# Nanobody variants against a YpoC-like domain protein

The target was a YpoC-like domain-containing protein from Planococcaceae.

Target sequence: MPSQKLTENEIAPFFAEWAVIREQLISLHRERSRQAAVTAADAIALYECLLLHCAEYDLMPVNGKERLHFIKANSGNYAAFRQLDELFSEMKKKIAVKRSQLNNANGAGAVPEGHGS

Starting nanobody, numbered sequentially like the target: QVQLVESGGGLVQAGDSLRVSCAGSGFTTFEHKSGWFRQAPGKEREFVASISEDGSTSYADSVRGRFTISRDNAESMMYLQMNSLKPEDTAVYYCAAAARVRGRSGGSVLRLYWGQGTQVTVSS

Predicted structure:
Amino acid sequence: MPSQKLTENEIAPFFAEWAVIREQLISLHRERSRQAAVTAADAIALYECLLLHCAEYDLMPVNGKERLHFIKANSGNYAAFRQLDELFSEMKKKIAVKRSQLNNANGAGAVPEGHGS
Amino acid sequence: QVQLVESGGGLVQAGDSLRVSCAGSGFTTFEHKSGWFRQAPGKEREFVASISEDGSTSYADSVRGRFTISRDNAESMMYLQMNSLKPEDTAVYYCAAAARVRGRSGGSVLRLYWGQGTQVTVSS
């Protein structure tokens, strides 16, 4: 059976957790709180788990390794938060594209079973 | 704290089989996505195999059909069975696992852990 690792059910929990952390980071940066770096560490960890989840498809934002390195080295500043937000958004788009590609390939290969039933 | 330790590496000849293991400690080890990666001298670390929460597996094309990932959640172990080894499989093999732990900001977060690596050398 083809892997369904990129379905909405498999992916949505990562982005739901990111949404919660993202709101926290927005508030912490608005307050200029030093806790932003602490909360960013949790967000970076989540992003890395998302990469592991998608590892068999080699999905990575453009220059993703270098951008993550910058984020880790500067995790308390707003620019790093903006870059991390972009990495999550870009991964979401790449996952959606890959999901569509996998679904189309499966549908093409399974045409006789897919009609009329 | 979550800790991962690889074992079972060694020197073997081409065509041989070898099984490497990853022992985990800490709460809920290997209940989430986990896998194996490898790094040959002078190269970037590359994906080898993964196993998801539901037990479904995935493999890099270079090892598909020769390697098998498995786990035993009750014993907190993950395995990589490597058959029909080739000299190009020579690398340090790392296990990685996601685990849910207490976050620095409070609450529960998913965090990625890595082992220290075990050397596999395949001679012709």
């Amino acid at each position: 059976m083809p892997s369904q690792k990129l379905t909405e059910n498999e992916i949505a929990p990562f982005f739901a957790e990111w949404a919660v952390i993202r709101e926290q980071l927005i508030s912490l940066h608005r307050e200029r709180s030093r806790q932003a770096a602490v909360t960013a560490a949790d967000a970076i960890a989540l992003y890395e788990c998302l990469l592991l989840h998608c590892a068999e498809y080699d999905l990575m934002p453009v220059n993703g390794k270098e951008r993550l390195h910058f984020i880790k080295a500067n995790s308390g500043n707003y620019a790093a938060f903006r870059q991390l937000d972009e990495l999550f958004s870009e991964m979401k788009k790449k996952i959606a594209v890959k999901r569509s590609q996998l679904n189309n390939a499966n549908g093409a290969g399974a045409v006789p079973e897919g009609h009329g039933s | 704290q979550v800790q991962l330790v690889e074992s079972g590496g060694g020197l073997v000849q081409a065509g041989d089989s070898l099984r490497v293991s990853c022992a985990g400690s800490g709460f809920t080890t290997f209940e989430h996505k986990s896998g194996w990666f490898r790094q040959a001298p002078g190269k970037e670390r590359e994906f080898v195999a993964s196993i998801s929460e539901d037990g479904s597996t995935s493999y890099a094309d270079s090892v598909r059909g020769r390697f098998t990932i498995s786990r035993d959640n009750a014993e907190s172990m993950m395995y990589l069975q490597m058959n029909s080894l080739k000299p190009e499989d020579t690398a340090v093999y790392y296990c990685a696992a996601a685990a849910r732990v207490r976050g620095r900001s409070g609450g529960s977060v998913l965090r990625l852990y890595w082992g220290q690596g075990t050397q596999v050398t395949v001679s012709s």

Nothing here was measured at the bench: every structure and outcome came from a structure prediction model.

## CDR1 and the middle of CDR3

The first variant paired K33G with S34M in CDR1 and came out behind the starting nanobody in the prediction. K33 had rested against the target's L52 and H53 and hydrogen-bonded to the H53 backbone. Glycine only grazed L52, and M34 found no stable partner. Removing the lysine's reach was a plausible cost, although the two replacements were not separated.

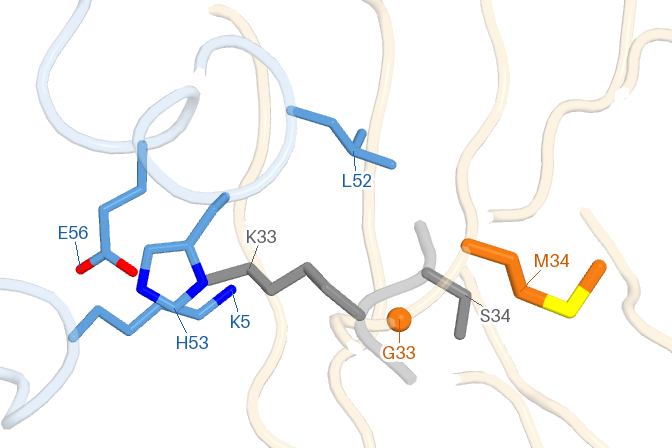
K33G and S34M near the target's K5, L52, H53 and E56, with old side chains in gray, new ones in orange and target residues in blue. The close-ups each come from a single predicted structure, whose polar contacts are dashed; only those that persist from model to model count as bonds in the text.

R111K, in CDR3, ranked level with the parent sequence and was not kept. Lysine lay against the target's A45 just as arginine had, suggesting that this contact needed only the aliphatic stem they share.

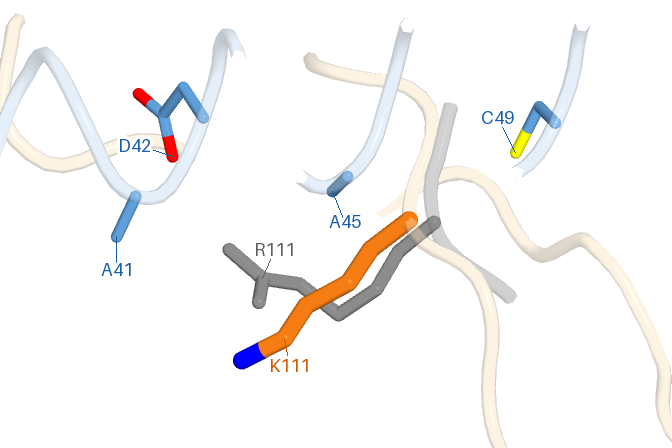
R111K beside the target's A41, D42, A45 and C49.

V109Y, two residues earlier in the loop, gave a predicted loss. Valine had touched the target's D42, whereas tyrosine leaned on E17. The nanobody gained some packing elsewhere, but its S56 and S58 lost hydrogen bonds to the target's K5 and E56, and its F47 lost contact with E56. The larger ring may have been accommodated at the expense of that distant edge.

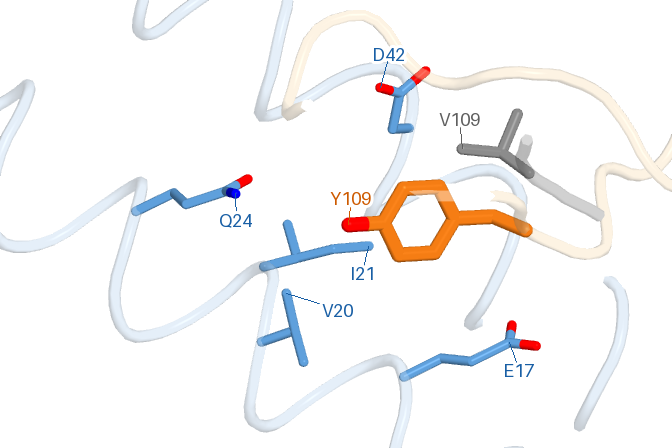
V109Y among the target's E17, V20, I21, Q24 and D42.

## CDR2 and its neighboring loops

S56Q in CDR2, combined with V109P, ranked far lower than the parent sequence. The model could not place this nanobody reliably, so there were no new contacts to compare with the S56 bond to the target's K5 or the V109 contact with D42. Proline may have constrained CDR3 badly, but glutamine could also have contributed.

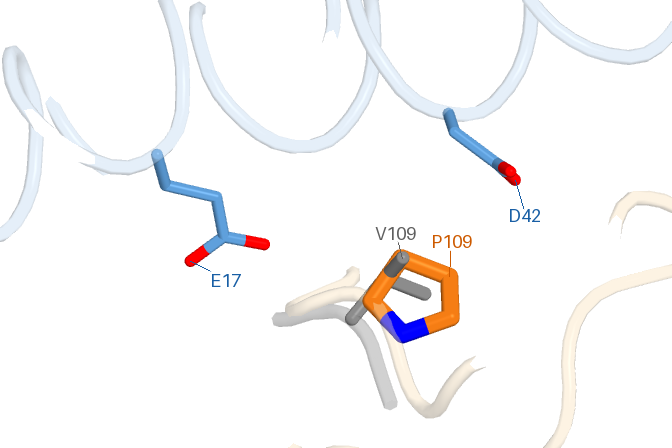
V109P with the target's E17 and D42.

The pair S34T and S56D came out behind. Threonine, like serine, only brushed the target's L52. Aspartate might have been expected to pair with the target's K5, yet it hardly reached the lysine and the hydrogen bond disappeared. CDR3 gained bonds to the target's Q35 and E17, while the nanobody's L112 slipped off L52. Complementary charge alone had not secured a contact.

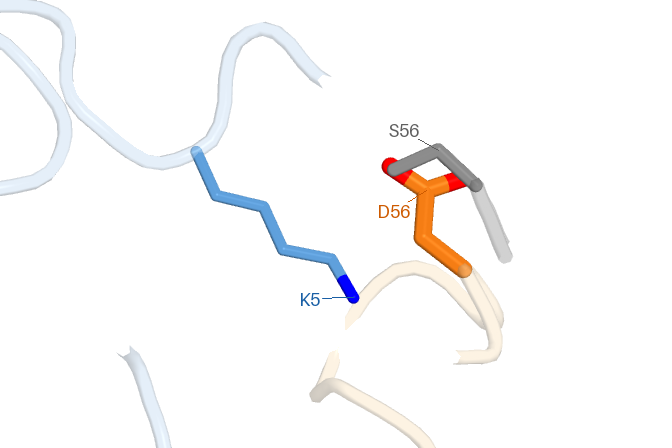
S56D near the target's K5.

Putting S34R and S56Y at the same positions brought a large predicted loss. Two small serines, one skimming the target's L52 and one bonded to K5, had become bulky residues, and no dependable binding mode emerged. Crowding was possible, but there were no contacts to confirm it.

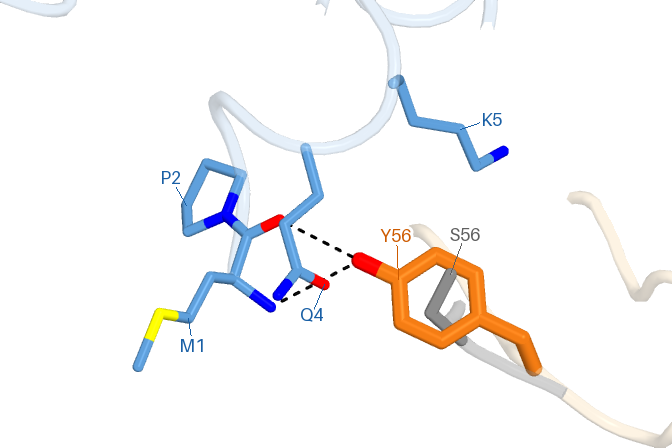
S56Y beside the target's M1, P2, Q4 and K5.

## CDR3 around the target's D42

A variant carrying K33Y and R104Y ranked lower. Y33 touched the target's F14 and H53 but lacked the lysine's bond to the H53 backbone and its contact with L52. In CDR3, Y104 preserved the arginine's contact with the target's V38 and its backbone bond to D42, and added packing against D42. The nanobody also shifted on the target, so the result could not be assigned to either ring.

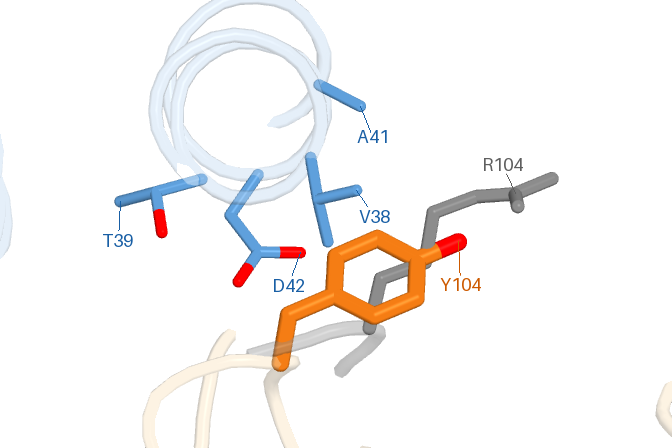
R104Y with the target's V38, T39, A41 and D42.

V109G on its own also fell behind in the prediction, and the complex could not be modelled with confidence. Glycine removed the side chain that had met the target's D42 and allowed more backbone freedom, either of which might have unsettled the loop.

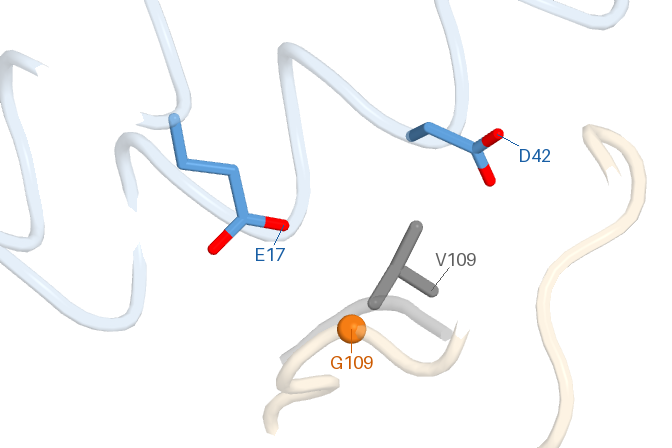
V109G near the target's E17 and D42.

Combining S58G in CDR2 with G103E in CDR3 produced a predicted loss. Without its hydroxyl, position 58 gave up its hydrogen bond to the target's E56 and scarcely touched it. G103 had been only marginally in contact with the target's D42, and glutamate now brought a second negative charge close by, while the nanobody's V109 lost its hold on D42. Both replacements offered credible reasons for the decline.

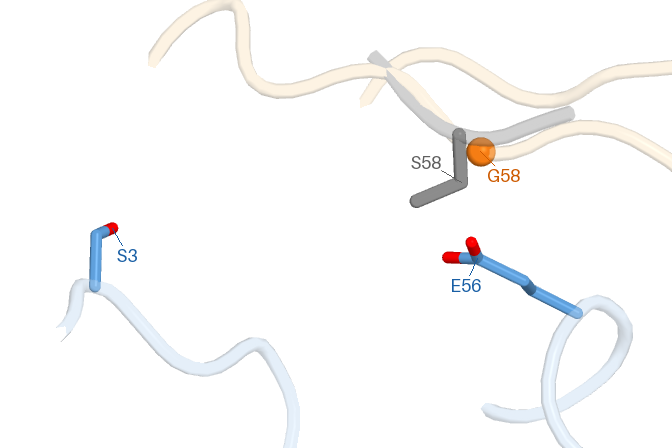
S58G with the target's S3 and E56.

A98F with R104I, both in CDR3, came out far behind, with no trustworthy placement. A98 had sat at the margin of the target's C49 and L52, where a phenyl ring may not have fitted. Branched isoleucine might equally have disturbed the stretch through which R104 met the target's V38 and D42.

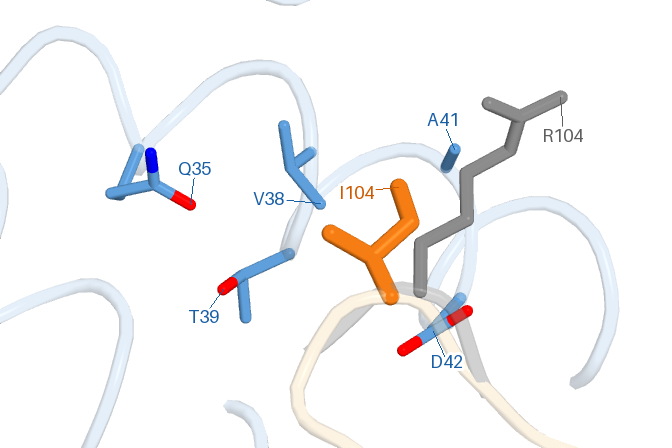
R104I in the variant laid onto the parent's pose, with the target's Q35, V38, T39, A41 and D42.

## The base of CDR3

R111Y together with L112K ranked much lower, and again the docking was unresolved. In the parent sequence, R111 had covered the target's A45, and L112 had lain against E48 and L52. Lysine looked like a natural partner for E48, but any benefit was invisible in this pairing.

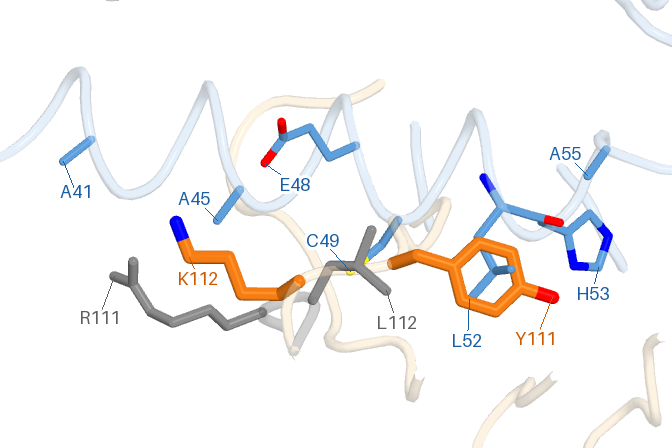
R111Y and L112K in the variant laid onto the parent's pose, with the target's A41, A45, E48, C49, L52, H53 and A55.

L112D came out ahead in the prediction and became the new parent sequence. Aspartate stayed against the target's E48, despite their like charges, and gave up the leucine's contact with L52. The nanobody's framework W114 now met L52, and its L110 reached the target's F14. Meanwhile, the nanobody's K33 left L52, S56 lost its bond to K5, and S58 packed less against E56. The local electrostatics did not explain the gain; a shorter side chain may have let the hydrophobic neighbors settle better.

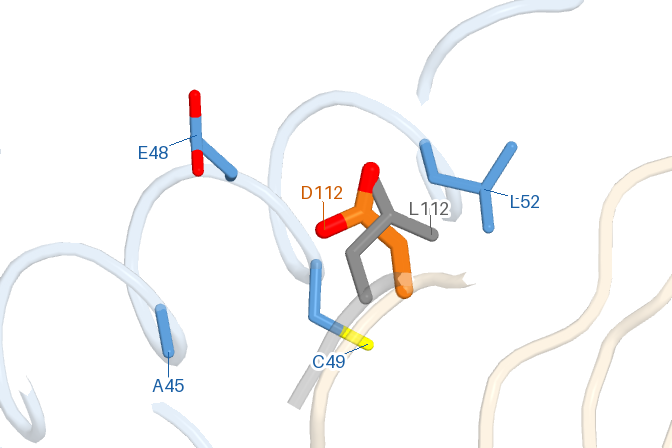
L112D beside the target's A45, E48, C49 and L52.

## The contacts around the target's F14 and E17

On the L112D parent, S58H with R100K gave a large predicted loss. Histidine touched the target's K5 and E56 but did not reproduce the serine's hydrogen bond to E56. In CDR3, R100 had formed a salt bridge with the target's E17, which the shorter lysine hardly contacted. A new bridge from the nanobody's K33 to E56 apparently did not compensate.

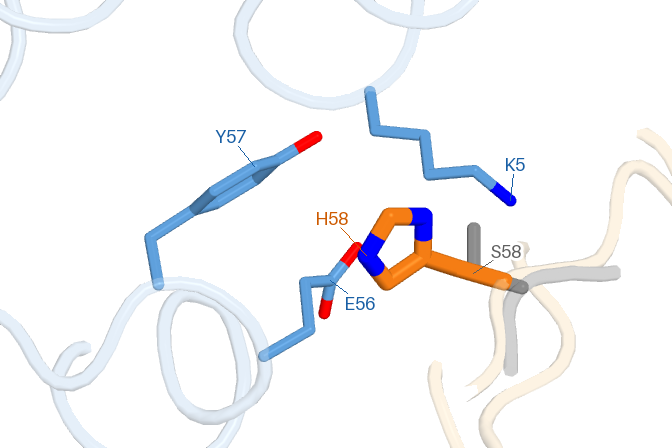
S58H with the target's K5, E56 and Y57.

L110N ranked far below the parent sequence. Leucine had spanned the target's F14 and C49, while asparagine retained only C49. Although the nanobody's S52 gained a hydrogen bond to the target's K5, a polar amide was probably a poor substitute for leucine against an aromatic ring.

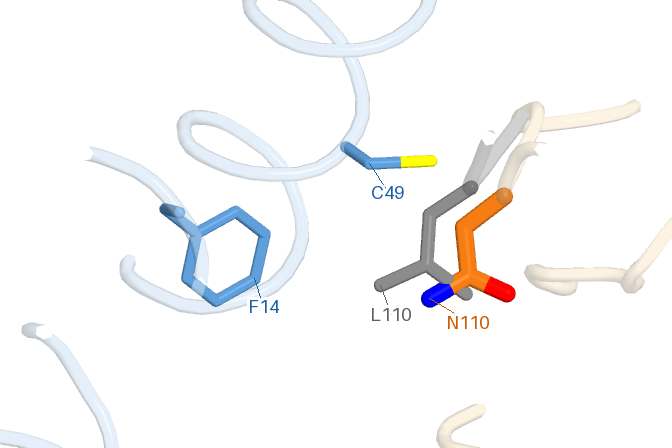
L110N near the target's F14 and C49.

With R100G, the nanobody came out far behind and had no well-defined position on the target. This single replacement removed the side chain that bridged to the target's E17. Together with the earlier lysine variant, it suggested that arginine's reach and guanidinium group mattered, though glycine may also have loosened the loop.

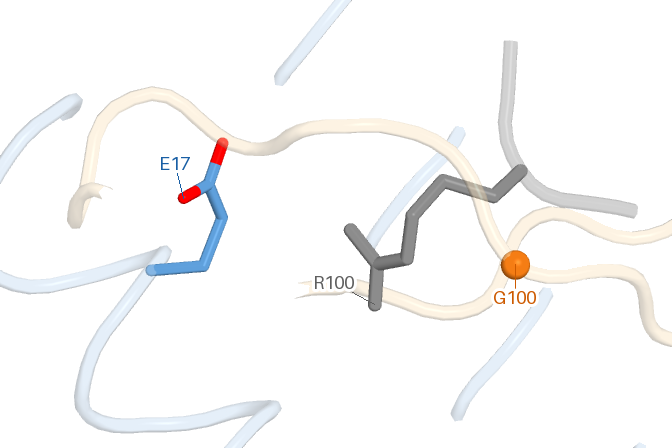
R100G opposite the target's E17.

## The CDR2 edge and the center of CDR3

S52N in CDR2, paired with R111K, left the ranking essentially unchanged and was not carried forward. Asparagine remained at the fringe of the target's E10, as serine had, and lysine again preserved the contact with A45.

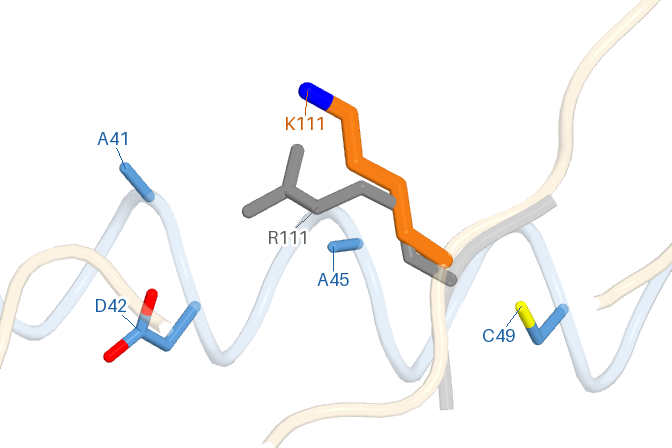
R111K with the target's A41, D42, A45 and C49.

V109Y with R111K gave a predicted gain over the L112D parent, and both replacements were kept. Valine had by now only skimmed the target's E17 and D42. Tyrosine lay against E17, I21, D42 and L46 and hydrogen-bonded to D42, while K111 stayed on A45. The nanobody's S105 traded its bonds to D42 for contact with Q24, L110 gained a backbone bond to E17, and D112 took over from L110 at C49.

The new contacts pointed to tyrosine, whose ring and hydroxyl suited this partly hydrophobic, partly acidic surface. Yet V109Y alone had ranked lower in the starting nanobody, so its value seemed to depend on L112D, R111K or both.

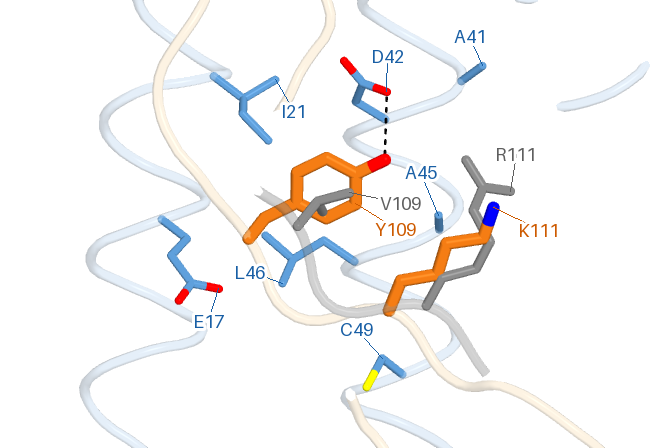
V109Y and R111K among the target's E17, I21, A41, D42, A45, L46 and C49.

## What the target favored

The best design carried V109Y, R111K and L112D. It ranked far higher than the start, with a confidently predicted interface.

Final sequence: QVQLVESGGGLVQAGDSLRVSCAGSGFTTFEHKSGWFRQAPGKEREFVASISEDGSTSYADSVRGRFTISRDNAESMMYLQMNSLKPEDTAVYYCAAAARVRGRSGGSYLKDYWGQGTQVTVSS

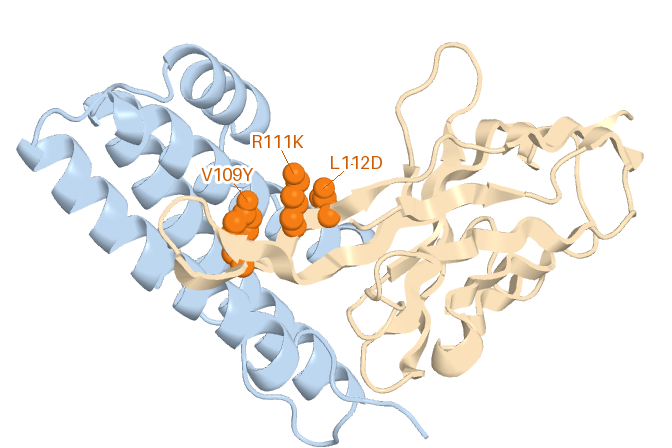
The final complex, with the target in pale blue, the nanobody in pale orange and side chains that differ from the start as orange spheres.

The predictions favored a binder that engaged the target's helices mainly through CDR3. The clearest preferences were arginine at 100 for the target's E17 and hydrophobic leucine at 110 for F14. Tyrosine at 109 suited the target's I21, L46 and D42 when accompanied by K111 and D112. Position 111 accepted either long basic side chain over the target's A45, and short aspartate outranked leucine at 112, with the nanobody's W114 and F37 covering the target's L52.

Around that core, the final model retained the nanobody's K33 at the target's H53, R104 at V38 and D42, S58 at K5 and E56, and E44 bridged to K65. The case for keeping K33, R104 and S58 was less direct, since they had been replaced only in pairs.

The predictions argued against glycine at 100 or 109 and asparagine at 110. More tentatively, they disfavored bulky residues at 34, 56 and 98, proline at 109, and an acid at 103 beside the target's D42. Charge matching alone was a poor guide, and the worth of a replacement could depend on its neighbors in the loop.